# A minibinder against the RNA-binding protein YhbY

The starting design is a 73-residue minibinder that lays its second helix across helices and neighbouring loops of its target, the ribosome assembly RNA-binding protein YhbY from Myxococcota.

Target sequence: MKAELTGKDRRHLRALGHDLDPVVQLGKQGLTDGVAAATDVALGTHELIKIKLGTECPDPADEVGEALASSLGAHLVQVLGKTILLFRPNPQKRKVFLPGEPVPKPANKAKSKPRRQRKPQKTDEERPRRPAARS

Starting design: SPEEFFAKLARGELPLPRAHLEVALYLLKRAVAQGDERTIRAIRRFMERFRDEAMKNPRLRPVFEKILAVLNQ

Predicted structure:
Amino acid sequence: MKAELTGKDRRHLRALGHDLDPVVQLGKQGLTDGVAAATDVALGTHELIKIKLGTECPDPADEVGEALASSLGAHLVQVLGKTILLFRPNPQKRKVFLPGEPVPKPANKAKSKPRRQRKPQKTDEERPRRPAARS
Amino acid sequence: SPEEFFAKLARGELPLPRAHLEVALYLLKRAVAQGDERTIRAIRRFMERFRDEAMKNPRLRPVFEKILAVLNQ
């Protein structure tokens, strides 16, 4: 995992995180082992997550963010009011990429390209007259 | 890193000591499930150092005792 995020990395992750729904919420008990567990699972699944502290939460957002980031090996991307944005890449299943990282091409179901030139015959045009869907 | 986290906690450098013990409880449960003996040993060392402080404080003692119970399984 990258040791530190650059300012460019943080801006990129904040932009991606802007529209995220929170996947972890803290209530009146604050940061609990259950919250830590939920956060760890969410980071593994999504890599970039938003955490929301309810108005009843007694723990300050910056301290919650630091505690979860340091303990779970995540980057603390942003603390904004009662929301926290965390990032932890999952090397087994990368979904969220930083600027300058190579991005794998999307899985492509296109057929393999022919190796030999063939004279194509248009047996199926861009607008078939009638599919054999009458069943 | 977990090792750095426990080192800071042992030195009293982290605010919210109850909240950090809750996180330590989760990390221990995870380490046990994974067979991560290095992390278990680090938690054991931290717990030995922190025992007197935690047992005096009624807000910390319940979570500390939960950690001890998991360590003694």
């Amino acid at each position: 995992m990258k040791a530190e995020l650059t300012g460019k990395d943080r801006r990129h992750l904040r932009a991606l995180g802007h529209d995220l729904d929170p996947v972890v919420q803290l209530g009146k008990q604050g940061l609990t082992d259950g919250v830590a567990a939920a956060t760890d699972v969410a980071l593994g699944t999504h890599e970039l997550i938003k955490i929301k502290l309810g108005t009843e939460c007694p723990d300050p957002a910056d301290e919650v963010g630091e505690a979860l980031a340091s303990s779970l090996g995540a980057h603390l991307v942003q603390v904004l009011g009662k929301t926290i944005l965390l990032f932890r890449p999952n090397p087994q299943k990368r979904k969220v990429f930083l600027p300058g990282e190579p991005v794998p091409k999307p899985a492509n179901k296109a057929k393999s390209k022919p190796r030999r030139q063939r004279k194509p015959q248009k047996t199926d045009e861009e607008r078939p007259r009638r599919p054999a869907a009458r069943s | 890193s977990p090792e750095e986290f426990f080192a800071k906690l042992a030195r009293g450098e982290l605010p919210l000591p109850r909240a950090h013990l809750e996180v330590a409880l989760y990390l221990l449960k995870r380490a046990v499930a994974q067979g991560d003996e290095r992390t278990i040993r680090a938690i054991r060392r931290f717990m030995e150092r922190f025992r007197d402080e935690a047992m005096k404080n009624p807000r910390l003692r319940p979570v500390f005792e939960k950690i001890l119970a998991v360590l003694n399984q």

All structures and outcomes here are computed rather than measured, and real binding may differ.

Along that second helix, binder Arg18, Lys29 and Arg30 form salt bridges with target Asp59, Asp33 and Asp40, respectively. Binder Glu22, Val23 and Tyr26 line the same face, while Phe5 in the first helix and the connecting loop add further contacts. Each variant mutates one binder residue in the running best, initially the starting design, and is compared with it.

## The second helix and the target's aspartates

Arginine 30 to lysine: probably a neutral change in predicted binding. Lysine keeps the salt bridge to target Asp40, suggesting that either positive side chain serves. The starting design remains the running best.

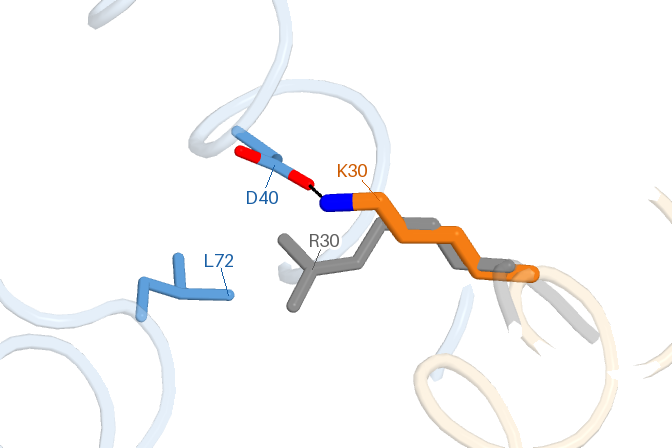
Arginine 30 to lysine, with the old side chain gray, the new one orange, and target Asp40 and Leu72 blue. In every panel, a dashed line is a polar contact in that particular model; the text goes by what most predictions agree on, which may be fewer bonds.

For the glutamate 22 to arginine variant, predicted affinity falls. Glutamate rests against target Thr32 and hydrogen-bonds to the backbone of Asp33, despite their like charges. Arginine touches target Leu31 instead and forms no salt bridge, so the backbone bond may matter more than the repulsion.

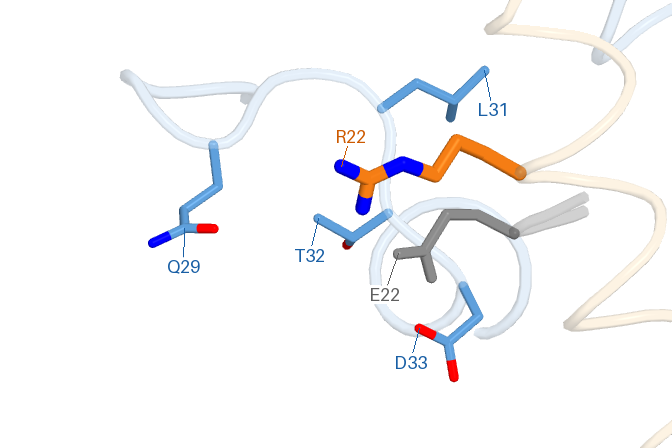
Glutamate 22 to arginine, beside target Leu31, Thr32 and Asp33.

With tyrosine 26 to isoleucine, the binder is expected to bind far less tightly. Tyrosine lies against target Asp33, Ala36, Ala37, Asp40 and Leu72 and hydrogen-bonds to Asp40. The variant has no reliable bound structure, perhaps because a short, branched side chain cannot cover that patch.

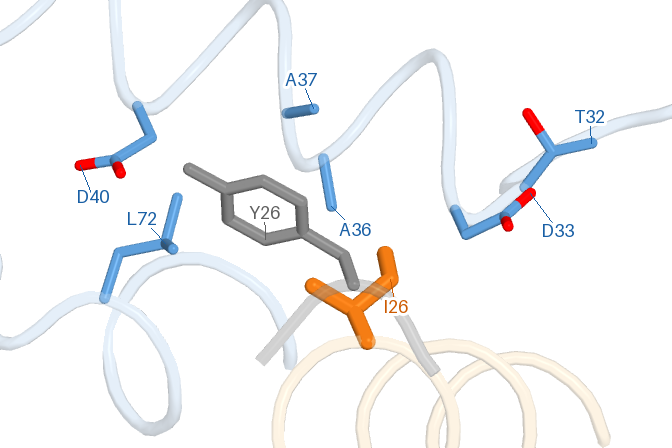
Tyrosine 26 to isoleucine, with target Ala36, Ala37 and Asp40.

Tyrosine 26 to glutamine: predicted to be a much worse binder. Its placement on the target becomes uncertain. Glutamine can form hydrogen bonds, but presumably cannot replace the ring's broad surface.

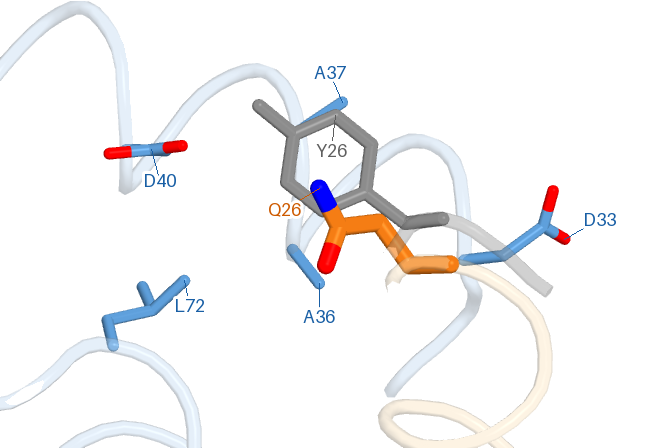
Tyrosine 26 to glutamine, with target Asp33, Asp40 and Leu72.

For the tyrosine 26 to glutamate variant, predicted affinity falls sharply. No dependable complex emerges. Besides removing the ring, the mutation would put a negative charge near target Asp33 and Asp40.

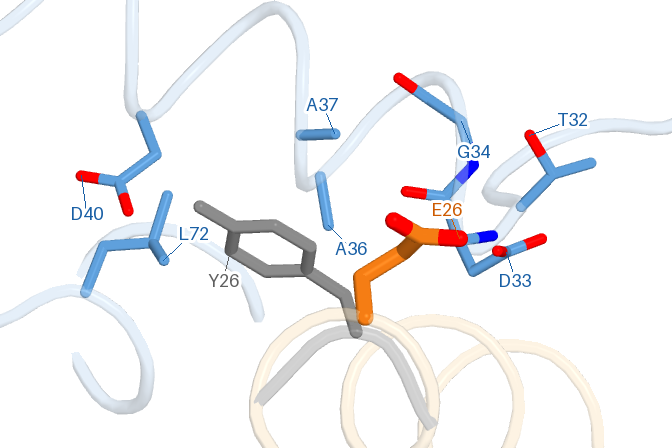
Tyrosine 26 to glutamate, laid onto the earlier design's pose near target Asp33 and Asp40.

With glutamate 22 to histidine, the binder is expected to bind less tightly. Histidine touches target Leu31 and Thr32 but, like arginine, loses the bond to the Asp33 backbone. Both mutations also cost binder Arg18 its bond to the target Leu31 backbone, suggesting that glutamate helps seat the helix.

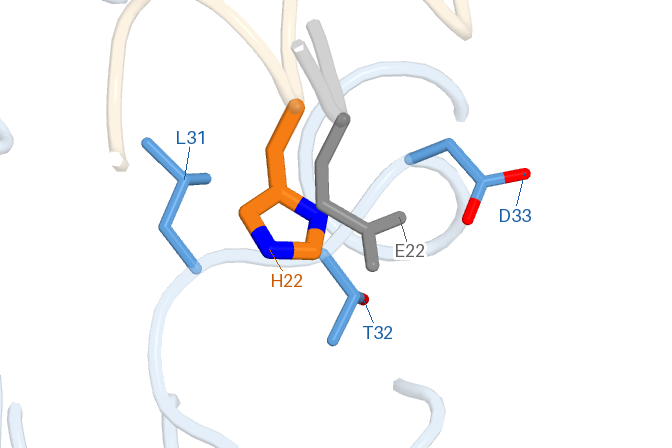
Glutamate 22 to histidine, beside target Leu31, Thr32 and Asp33.

Leucine 27 to glutamate: probably a worse binder, by prediction. Leucine only grazes target Ser71 and Leu72, whereas glutamate hydrogen-bonds to Ser71. That bond may not repay the cost of partly withdrawing a charge from water.

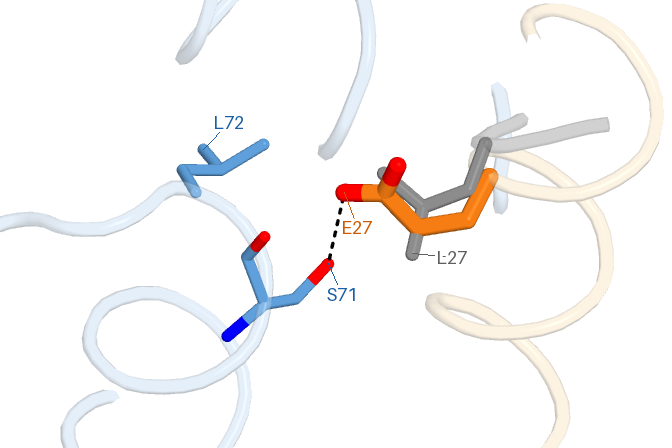
Leucine 27 to glutamate, near target Ser71 and Leu72.

For the arginine 30 to tyrosine variant, predicted affinity drops. The salt bridge to target Asp40 disappears, and tyrosine finds no lasting contact. Since lysine is tolerated, positive charge appears to be what counts here.

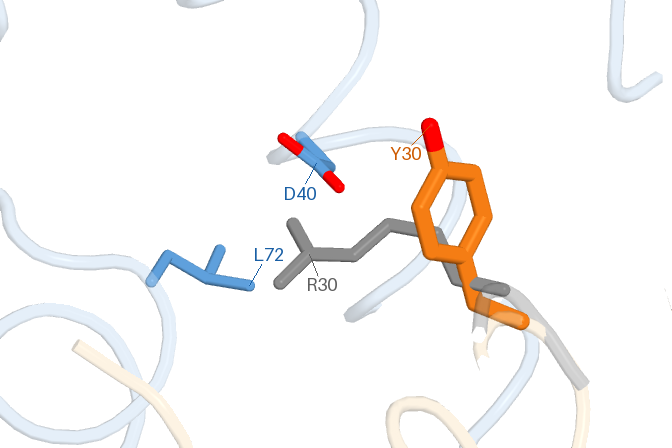
Arginine 30 to tyrosine, near target Asp40 and Leu72.

With tyrosine 26 to leucine, the binder is expected to bind less tightly. Leucine still meets target Asp33, Ala36 and Ala37 but no longer reaches Asp40 or Leu72. It costs less than isoleucine, possibly because branching farther from the backbone suits this helix and surface better.

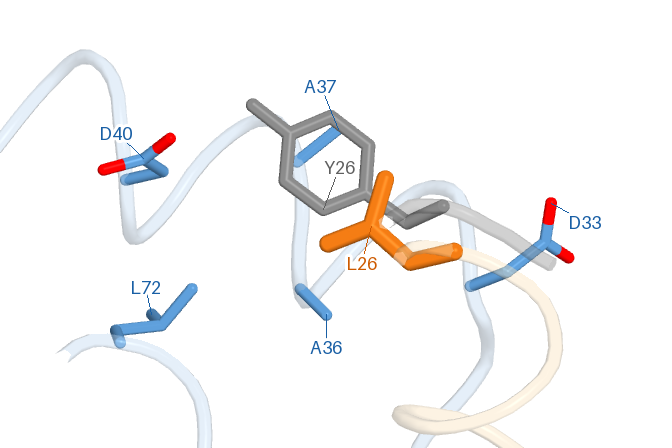
Tyrosine 26 to leucine, with target Asp33, Ala36, Ala37 and Asp40.

Arginine 18 to valine: predicted to be roughly neutral. Valine gives up the salt bridge to target Asp59 and the bond to the Leu31 backbone. Binder Phe5 gains contact with target Ser70, and binder Val23 and Leu27 with target Ser71, which may compensate. The mutation is not kept.

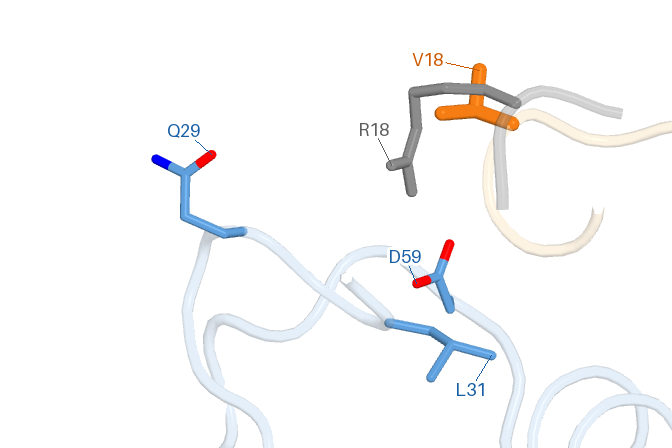
Arginine 18 to valine, near target Gln29, Leu31 and Asp59.

For the tyrosine 26 to lysine variant, predicted affinity falls steeply. The binder cannot be placed with confidence. A positive charge near the target's aspartates is apparently no substitute for the ring and its hydroxyl.

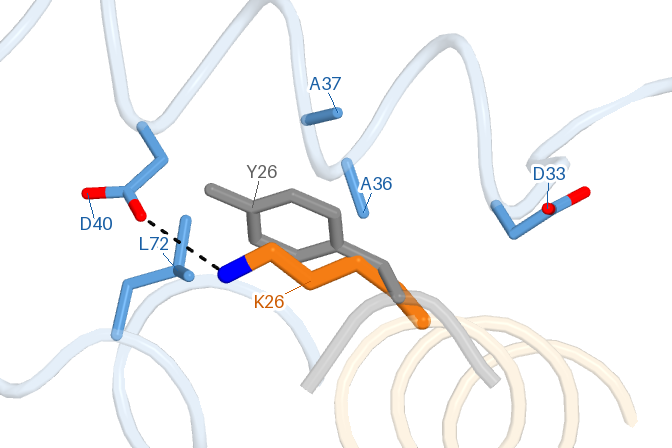
Tyrosine 26 to lysine, with target Asp33, Ala36 and Asp40.

With lysine 29 to histidine, the binder is expected to bind about as tightly. The salt bridge to target Asp33 dwindles to a glancing contact, so this pairing seems dispensable. The starting design is still the running best.

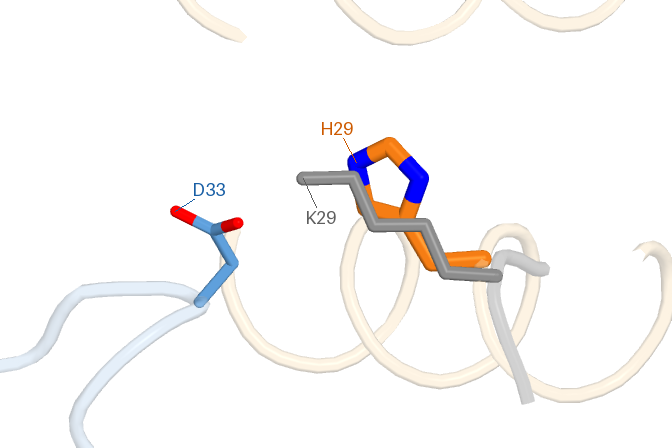
Lysine 29 to histidine, beside target Asp33.

## The middle of the binding face

Valine 23 to proline: probably a better binder, by prediction. Valine touches target Leu31, while proline also meets Ala36 and Ser71. Elsewhere, binder Phe5 and Leu27 gain contacts with target Ser70 and Ser71, respectively, as binder Pro15 and Leu16 lose theirs with target Glu63 and Asp59. Proline often disrupts helices, but here a compact, closely fitting side chain may outweigh that cost. This variant becomes the running best.

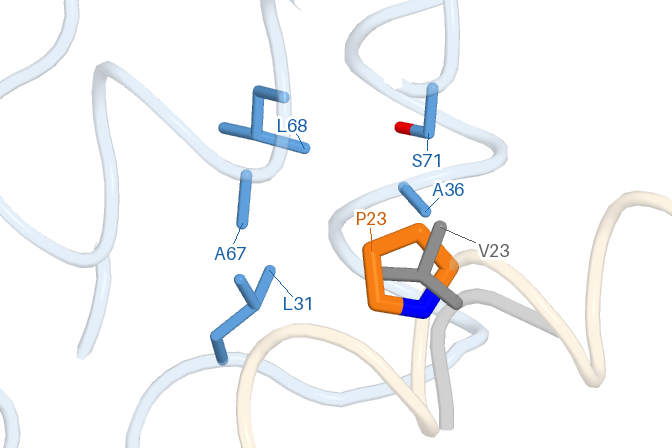
Valine 23 to proline, among target Leu31, Ala36 and Ser71.

For the tyrosine 26 to arginine variant, predicted affinity falls far below the new running best. No trustworthy bound arrangement results. Arginine has a flat end group, but its charge and flexible stalk probably suit the target's alanine patch poorly.

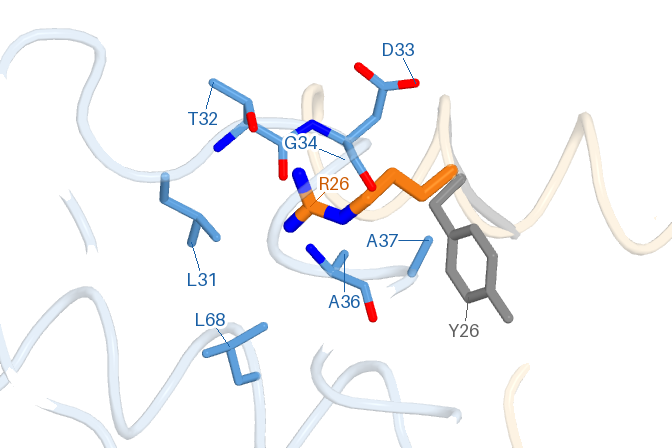
Tyrosine 26 to arginine, laid onto the earlier design's pose near target Asp33, Ala36 and Ala37.

## The connecting loop and its flanking helices

With proline 17 to serine, the binder is expected to bind much more tightly. In the loop just before the second helix, proline only brushes target Glu63. Serine hydrogen-bonds to it, and binder His20 gains a hydrogen bond to target Glu66. Serine offers a hydroxyl and a backbone NH, both absent from proline, and allows more backbone freedom. Either feature could help the binder settle against these acidic residues. Ser17 joins Pro23 in the running best.

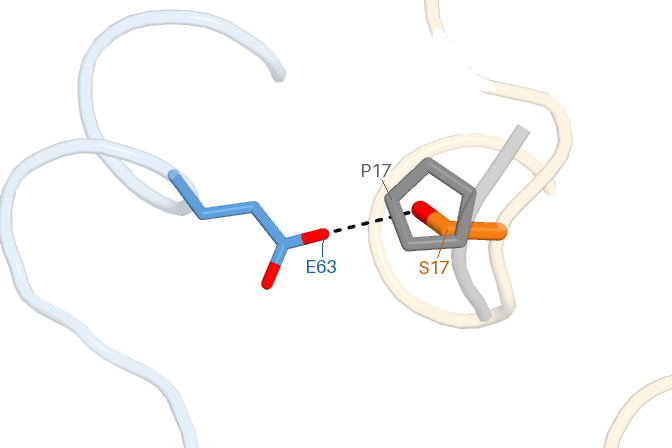
Proline 17 to serine, beside target Glu63.

Proline 23 to threonine: predicted to make little difference. Threonine keeps contact with target Leu31 and Ser71 and trades Ala36 for Ala67, so the proline ring seems inessential. Binder Ser17 also loses its bond to target Glu63, which suggests that this bond alone does not explain serine's benefit. Pro23 stays.

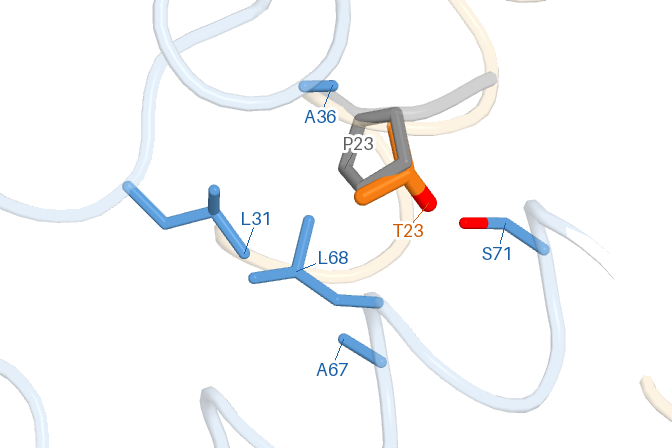
Proline 23 to threonine, among target Leu31, Ala36, Ala67 and Ser71.

For the tyrosine 26 to glutamine variant, now made alongside Ser17 and Pro23, predicted affinity again falls sharply. The bound structure is once more uncertain, so the gains elsewhere apparently cannot make up for losing the ring.

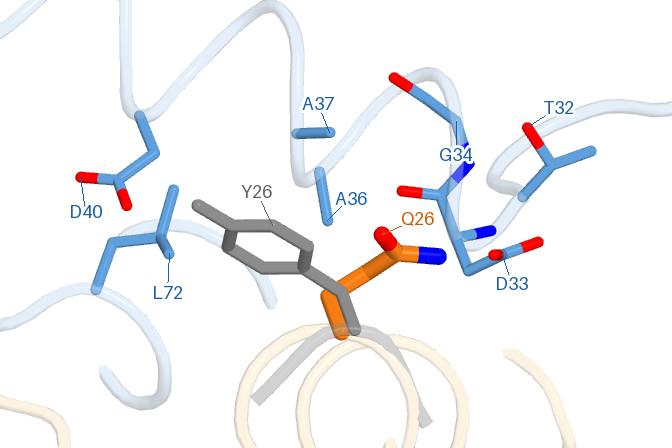
Tyrosine 26 to glutamine, laid onto the earlier design's pose near target Ala36, Ala37 and Asp40.

With phenylalanine 5 to methionine, the binder is expected to bind less tightly. Both side chains reach from the first helix to target Ser70 and Ser71, so the contacts do not explain the loss. Phe5 stays.

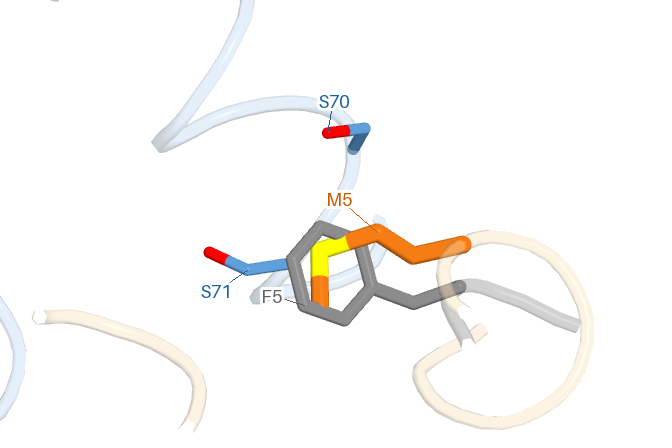
Phenylalanine 5 to methionine, beside target Ser70 and Ser71.

## The whole interface

The best design overall carries valine 23 to proline and proline 17 to serine. It is predicted to bind far better than the starting design, with a confidently modelled interface.

Final design: SPEEFFAKLARGELPLSRAHLEPALYLLKRAVAQGDERTIRAIRRFMERFRDEAMKNPRLRPVFEKILAVLNQ

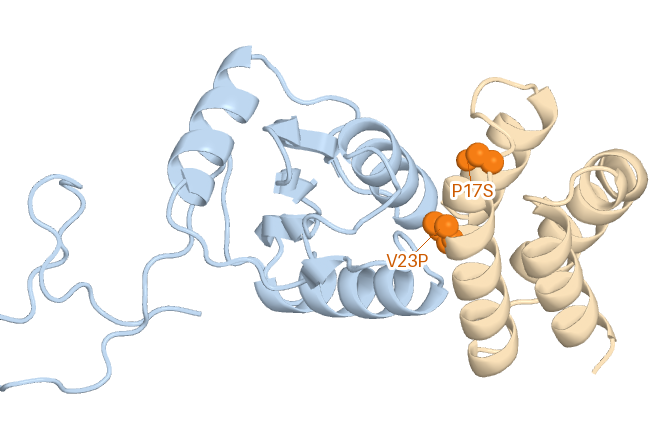
The final complex, with the target pale blue, the binder pale orange, and side chains that differ from the start as orange spheres.

The predictions favor a binder anchored by Tyr26, with its ring across target Ala36 and Ala37 and a hydrogen bond to Asp40. Around this anchor, they favor serine at binder position 17 facing target Glu63, a compact proline or threonine at 23, and glutamate at 22 to engage the target backbone. They also prefer arginine or lysine at binder position 30, opposite target Asp40, and binder Phe5 and Leu27 near target Ser71. The salt bridges from binder positions 18 and 29 appear individually expendable.

Above all, the predictions argue against replacing binder Tyr26, whether with an aliphatic, polar or charged side chain. They also disfavor arginine or histidine at 22, glutamate at 27, tyrosine at 30 and methionine at 5.